# Designing a nanobody against a Mesorhizobium DUF982 protein

The target is a DUF982 domain-containing protein from an unclassified Mesorhizobium.

Target sequence, possibly a single domain: MNAEDFSSPVFVRRSIYMVQEIANLADAIDFLNDWPEDQQDLIHLAALRACLDACDGQKPLSAARHAFLDFAKHSEILEDPMSAMKWIAACKKARA

Starting nanobody, numbered sequentially along the chain: EVQLVESGGGLVQAGGSLRLSCVASGITISGNLMAWYRQPPGNERDWVATIKGDRTQYADSVKGRFTVSRDNAKNTLYLQMNSLEPEDTATYYCWDYDNYIWGQGTLVTVSS

Modelled complex:
Amino acid sequence: MNAEDFSSPVFVRRSIYMVQEIANLADAIDFLNDWPEDQQDLIHLAALRACLDACDGQKPLSAARHAFLDFAKHSEILEDPMSAMKWIAACKKARA
Amino acid sequence: EVQLVESGGGLVQAGGSLRLSCVASGITISGNLMAWYRQPPGNERDWVATIKGDRTQYADSVKGRFTVSRDNAKNTLYLQMNSLEPEDTATYYCWDYDNYIWGQGTLVTVSS
């Protein structure tokens, strides 16, 4: 029981053309471990610790999701599902 | 019993200052990863500032105006809020990442 789903997924922008769904602890931990080393600040630390603690069963899954949301918002990569859909549509239009 | 108790909130004019306190009991917060959050009326709780040891980090909206600090002898976390704006109106919460404990909150109202 190691990859519990978040109550709802978190969407993050990976690039100007790509939005990624973070649906569980494994997704969140992978994303945080890939984050650029020179940008691993205190809010990144808080998110990673919360996710790892939740993975170990020591902390609530909801706390991990919340900490990841805070990280994403501060890093200016947080997308809601409707904004993600609009953005994907805009990218298709620009290519056409 | 383990708890965090915030205080120092109140009504203040725009441009004014307040210092919030978060007193911990039942635990020692020295060295803990601690944060301040705020919840504006009708909105979700937003991150404000984080401290661990000598390291601090601030949300862009408060950077340069707010300072988080800790007094280990008093087992207390502080948030010094300067140049307050109406948009800073919120209930402010203390959070301990190590112990996963919220305080009860203290209301700050900034009038124009």

None of these binders has been made or tested, and all structures and binding effects are predictions.

## CDR3 and CDR2

Q: If tyrosine in place of the binder's Asp98 were adopted, would it be worth keeping? This CDR3 aspartate forms a salt bridge with target Arg49, and its backbone hydrogen-bonds to target Lys59.

A: No, predicted binding declines. The candidate has no reliable docked position, probably because neutral tyrosine cannot replace the charge pairing.

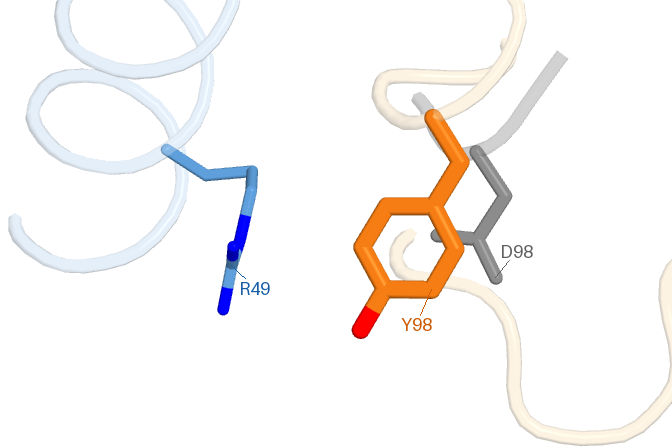
Tyrosine (orange) in place of binder Asp98 (gray), with target Arg49 (blue). Throughout, dashed lines are the polar contacts of just the one model drawn; some don't hold up in repeat predictions, and the text doesn't count them.

Q: Does tyrosine in place of the binder's Arg55, a CDR2 residue resting against target Leu42, weaken or strengthen the association?

A: It is predicted to weaken it, leaving the binding geometry uncertain. Tyrosine can also lie against leucine, so the old contact does not explain the loss.

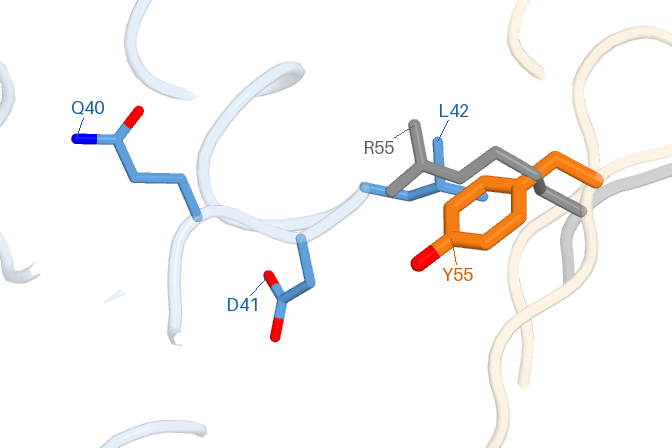
Tyrosine in place of binder Arg55, with target Gln40, Asp41 and Leu42.

Q: What about threonine in place of the binder's Asp98, the partner of target Arg49 and Lys59? Is it worth it?

A: Probably not, as binding is predicted to fall and no dependable complex emerges. Small, polar threonine fails as bulky tyrosine does, which suggests that the negative charge matters.

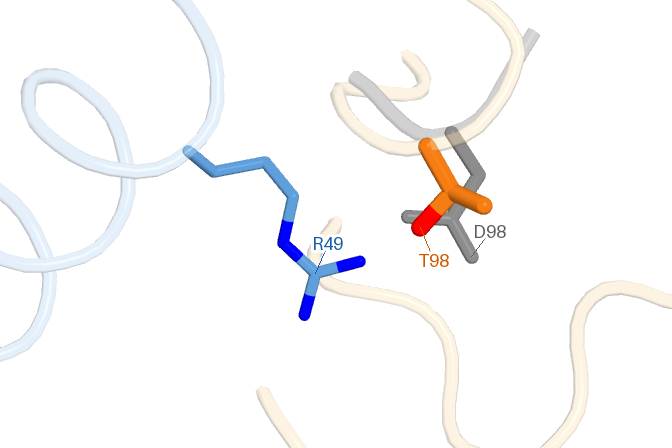
Threonine in place of binder Asp98, with target Arg49.

Q: The binder's Tyr97, in CDR3, leans on target Ala46. Would aspartate in its place be worth keeping?

A: Yes, predicted binding improves, and this candidate becomes the parent sequence. Asp97 forms salt bridges with target Arg49 and Lys59, plus a backbone hydrogen bond to that lysine. Pairing with two positive side chains likely outweighs the lost contact with a small alanine.

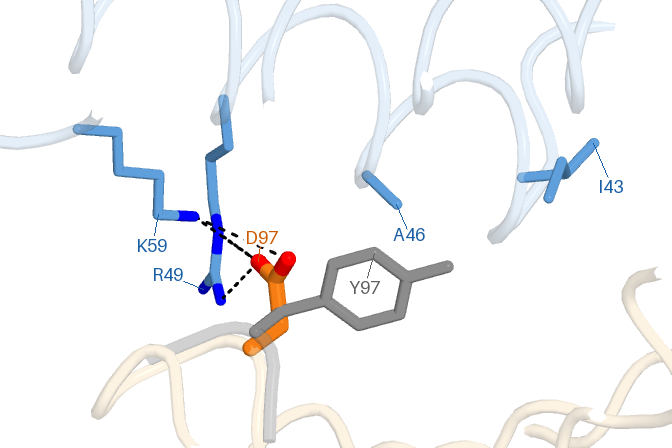
Aspartate in place of binder Tyr97, with target Ile43, Ala46, Arg49 and Lys59.

## Along the target helix from Leu42 to Arg49

Q: In CDR1, the binder's Leu33 nestles against target Leu45, Ala46 and Arg49. Does asparagine in its place weaken or strengthen binding?

A: It weakens predicted binding sharply, and the candidate cannot be placed with confidence. Asparagine is close to leucine in size, but its polar amide probably suits this largely nonpolar surface poorly.

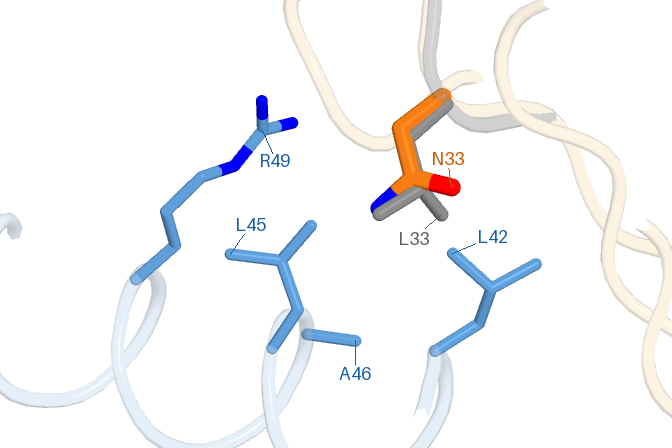
Asparagine in place of binder Leu33, overlaid on the parent's pose, with target Leu42, Leu45, Ala46 and Arg49.

Q: The binder's Gln57, in CDR2, lies against target Asp41, Leu42 and Ile43, hydrogen-bonding to the first and to the backbone of the other two. Is glutamate in its place worth it?

A: Probably not, since a drop in binding is expected and the docking becomes unreliable. Glutamate keeps the shape but cannot donate side-chain hydrogen bonds, and its charge likely repels target Asp41.

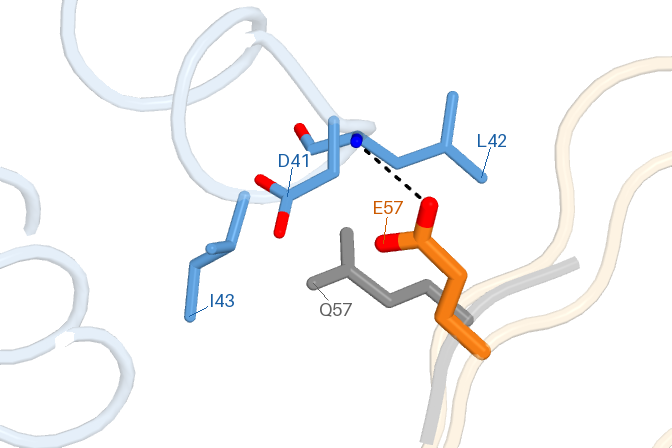
Glutamate in place of binder Gln57, with target Asp41, Leu42 and Ile43.

Q: If glutamate replaced the binder's Asp97, which pairs with target Arg49 and Lys59, would the mutation be worth keeping?

A: No, computed binding declines, with no trustworthy arrangement of the two proteins. The charge is unchanged, so the extra methylene may carry it beyond the spot that serves both partners.

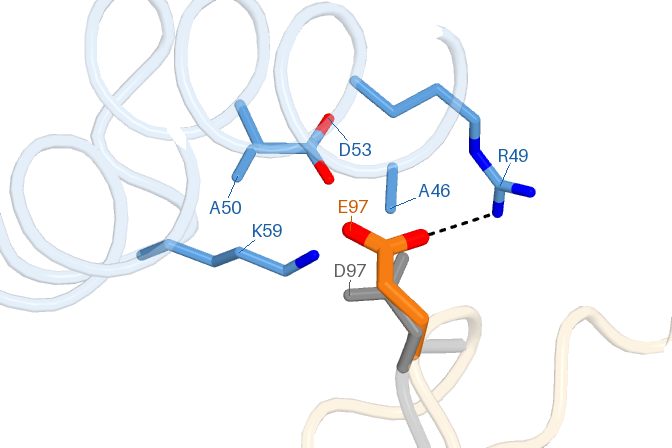
Glutamate in place of binder Asp97, with target Ala46, Arg49, Ala50, Asp53 and Lys59.

Q: Does valine in place of the binder's Leu33, which touches target Leu45, Ala46 and Arg49, loosen or tighten the association?

A: It is predicted to loosen it greatly, and no clear binding mode remains. Being nonpolar is apparently not enough: valine is shorter and branches next to the backbone, so it may not reach the helix.

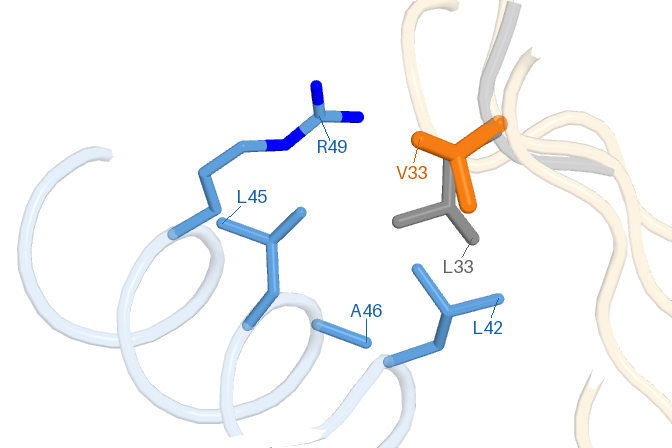
Valine in place of binder Leu33, overlaid on the parent's pose, with target Leu42, Leu45, Ala46 and Arg49.

## CDR3 and the target's Arg49 and Lys59

Q: With Asp97 in the parent sequence, the binder's Asp98 keeps only its salt bridge to target Arg49. Is tyrosine in place of Asp98 worth it in this setting?

A: Probably not, because predicted binding falls steeply and the candidate lacks a convincing fit. The neighboring aspartate does not seem able to cover for the missing charge.

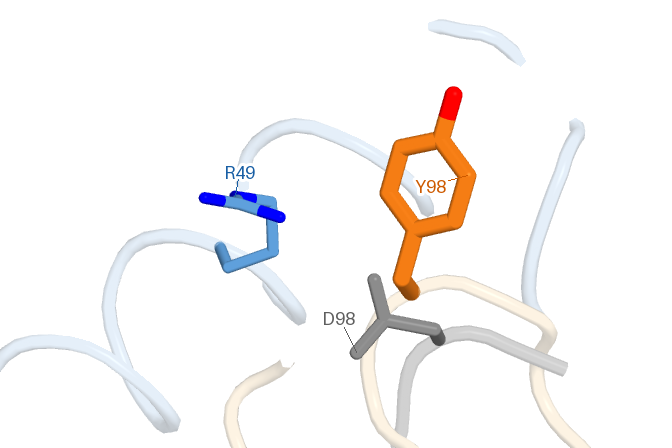
Tyrosine in place of binder Asp98 in the Asp97 parent, with target Arg49.

Q: Would valine in place of the binder's Asp98, still paired with target Arg49, be worth adopting?

A: No, modelled binding suffers badly and the placement is again uncertain. Aromatic, polar and aliphatic replacements all lose here, most likely because none can form the salt bridge.

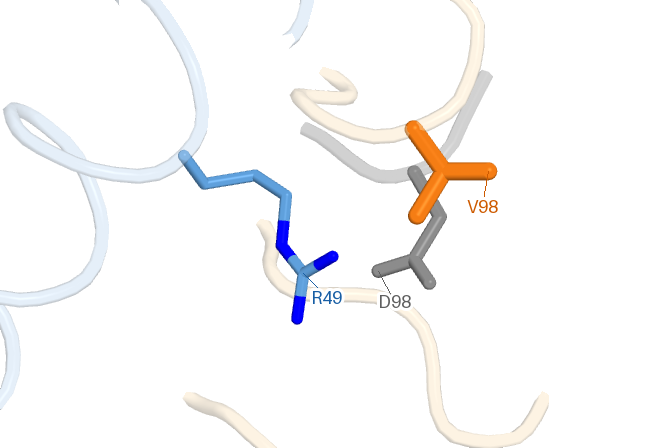
Valine in place of binder Asp98, with target Arg49.

Q: The binder's Tyr100, in CDR3, lies across target Lys59, Pro60 and Ala63. Does methionine in its place weaken or strengthen binding?

A: It weakens predicted binding. Met100 touches only target Lys59, so a slim, flexible chain seems to cover this surface less well than a broad ring.

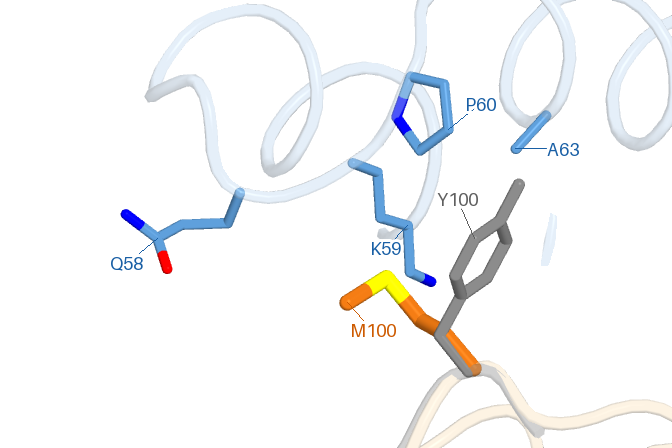
Methionine in place of binder Tyr100, with target Gln58, Lys59, Pro60 and Ala63.

## The nonpolar face of the target helix

Q: What about leucine in place of the binder's Thr50, a CDR2 residue touching target Leu42? Is it worth it?

A: Probably, yes. A large gain in binding is predicted, and this candidate becomes the parent sequence. Leu50 reaches both Leu42 and Ile43 on the target, likely burying more nonpolar surface than the short, partly polar threonine. The gain comes even though binder Asp46 and Asp97 now sit near like charges, target Asp70 and Asp53 respectively.

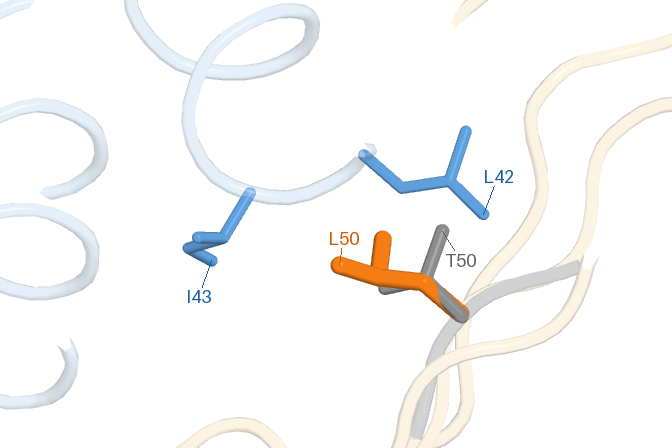
Leucine in place of binder Thr50, with target Leu42 and Ile43.

Q: If alanine took the place of the binder's Leu33, against target Leu45, Ala46 and Arg49, would it be worth keeping?

A: No, predicted binding drops heavily, and the candidate finds no well-defined seat on the target. A lone methyl group probably leaves a gap where leucine meets the helix.

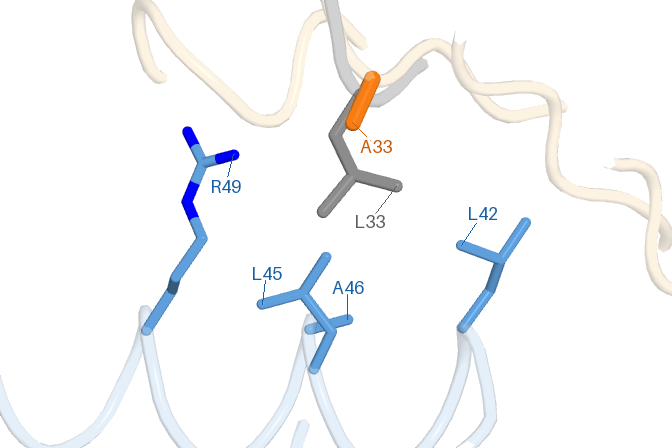
Alanine in place of binder Leu33, overlaid on the parent's pose, with target Leu42, Leu45, Ala46 and Arg49.

Q: Does phenylalanine in place of the binder's Leu33, facing the same Leu45, Ala46 and Arg49 of the target, weaken or strengthen the association?

A: It is predicted to strengthen it, and the mutation joins the parent sequence. Phe33 keeps those contacts and adds target Leu42, so its ring likely covers the helix more fully. Elsewhere, binder Tyr100 shifts from target Pro60 and Ala63 to Gln58 and Asp53, hydrogen-bonding to the latter, while binder Tyr37 loses its hydrogen bond to target Asp70. These shifts may also affect the result.

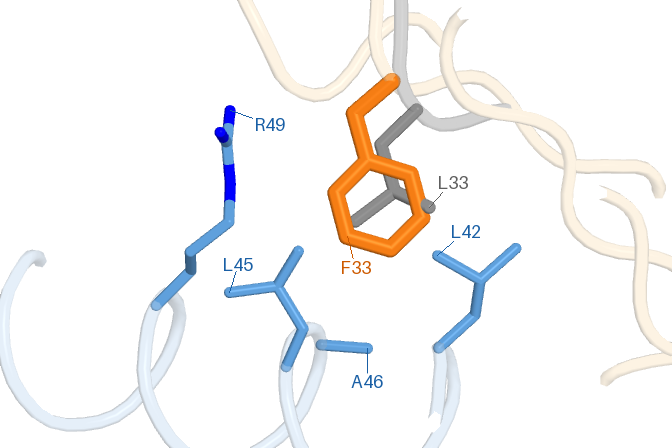
Phenylalanine in place of binder Leu33, with target Leu42, Leu45, Ala46 and Arg49.

Q: The binder's Phe33 now spans target Leu42, Leu45, Ala46 and Arg49. Is isoleucine in its place worth it?

A: Probably not, as binding is expected to fall a long way. Ile33 holds only target Leu45 and Arg49, and binder Tyr100 lets go of target Asp53. Some earlier contacts return, including the hydrogen bond from binder Tyr37 to target Asp70, without making up the loss. Like valine, isoleucine branches next to the backbone, which may be the wrong shape here.

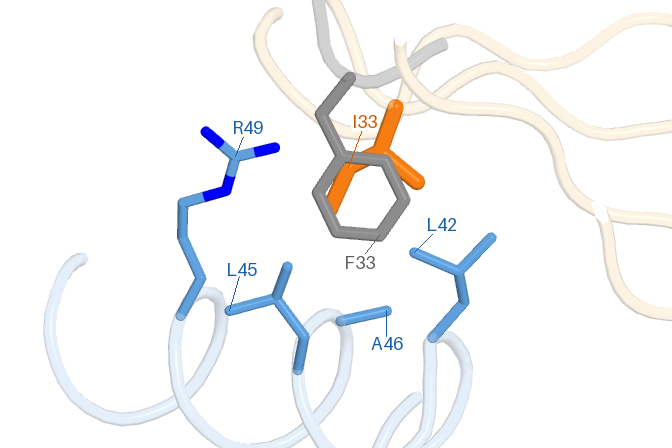
Isoleucine in place of binder Phe33, with target Leu42, Leu45, Ala46 and Arg49.

Q: Would tyrosine in place of the binder's Leu50, which sits against target Leu42 and Ile43, be worth keeping?

A: No, predicted binding declines. Tyr50 keeps both contacts and adds target Ala46, and binder Tyr37 and Asp46 gain polar contacts. However, binder Trp47 loses touch with target Asp70, and binder Gln57 loses a hydrogen bond to target His74. The larger ring may nudge the interface out of its preferred fit, though the contacts alone do not settle this.

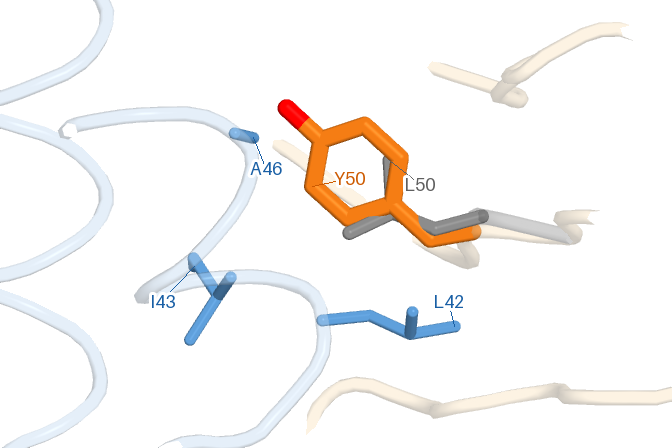
Tyrosine in place of binder Leu50, with target Leu42, Ile43 and Ala46.

Q: Does methionine in place of the binder's Phe33, which covers target Leu42, Leu45, Ala46 and Arg49, weaken or strengthen binding?

A: It weakens computed binding. Met33 meets only target Leu45 and Ala46, and binder Tyr100 no longer rests on target Asp53. Binder Tyr37 gains a hydrogen bond to target Asp70 and binder Asp46 a salt bridge with target Lys73, but these apparently cannot offset the ring's wider coverage.

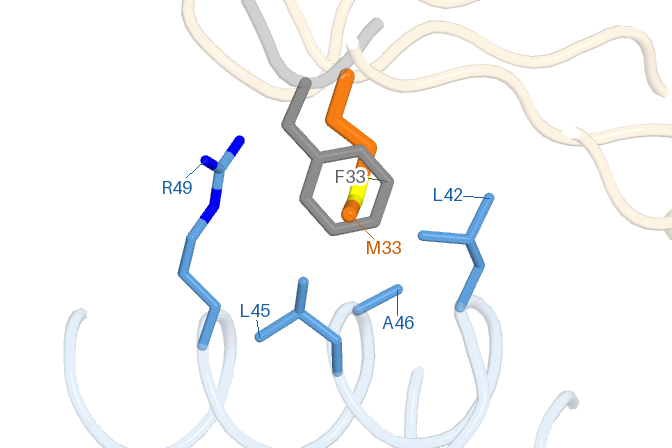
Methionine in place of binder Phe33, with target Leu42, Leu45, Ala46 and Arg49.

Q: What about arginine in place of the binder's Leu50, the neighbor of target Leu42 and Ile43? Is it worth it?

A: Probably not, for a severe loss of binding is predicted and no credible complex forms. Burying a long, charged side chain against two nonpolar residues is likely costly.

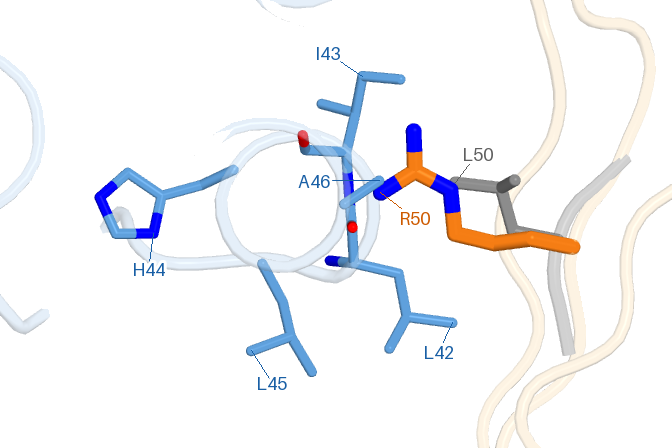
Arginine in place of binder Leu50, overlaid on the parent's pose, with target Leu42, Ile43, His44, Leu45 and Ala46.

## The whole interface

The best design carries aspartate in place of Tyr97, leucine in place of Thr50 and phenylalanine in place of Leu33. It is predicted to bind far better than the starting nanobody, although its modelled interface is only moderately confident.

Final sequence: EVQLVESGGGLVQAGGSLRLSCVASGITISGNFMAWYRQPPGNERDWVALIKGDRTQYADSVKGRFTVSRDNAKNTLYLQMNSLEPEDTATYYCWDDDNYIWGQGTLVTVSS

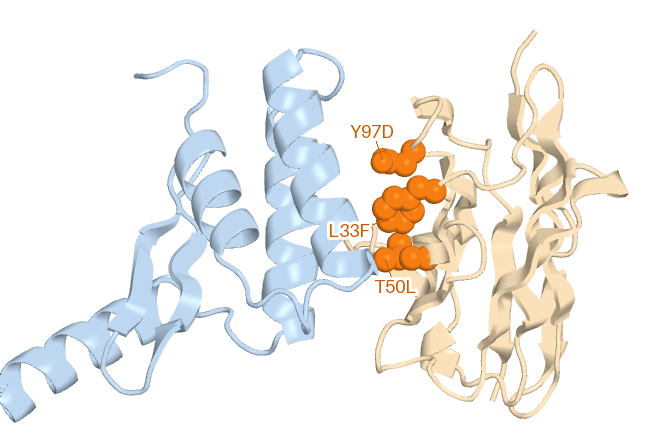
The final complex, with the target in pale blue, the binder in pale orange and the mutated side chains as orange spheres.

The predictions favor nonpolar cover for the target helix bearing Leu42, Ile43, Leu45 and Ala46. Binder position 33 does best with phenylalanine, and small, polar or beta-branched side chains fare much worse there. Position 50 prefers leucine to the shorter threonine, the bulkier tyrosine and especially the charged arginine.

Beside that patch, the predictions favor aspartate at both binder positions 97 and 98, facing target Arg49 and Lys59. Longer glutamate at 97 and neutral residues at 98 are best avoided. Around the edges, they favor keeping the binder's Gln57 as a neutral hydrogen-bonding partner near target Asp41, Arg55 against target Leu42, and the ring of Tyr100 over target Lys59.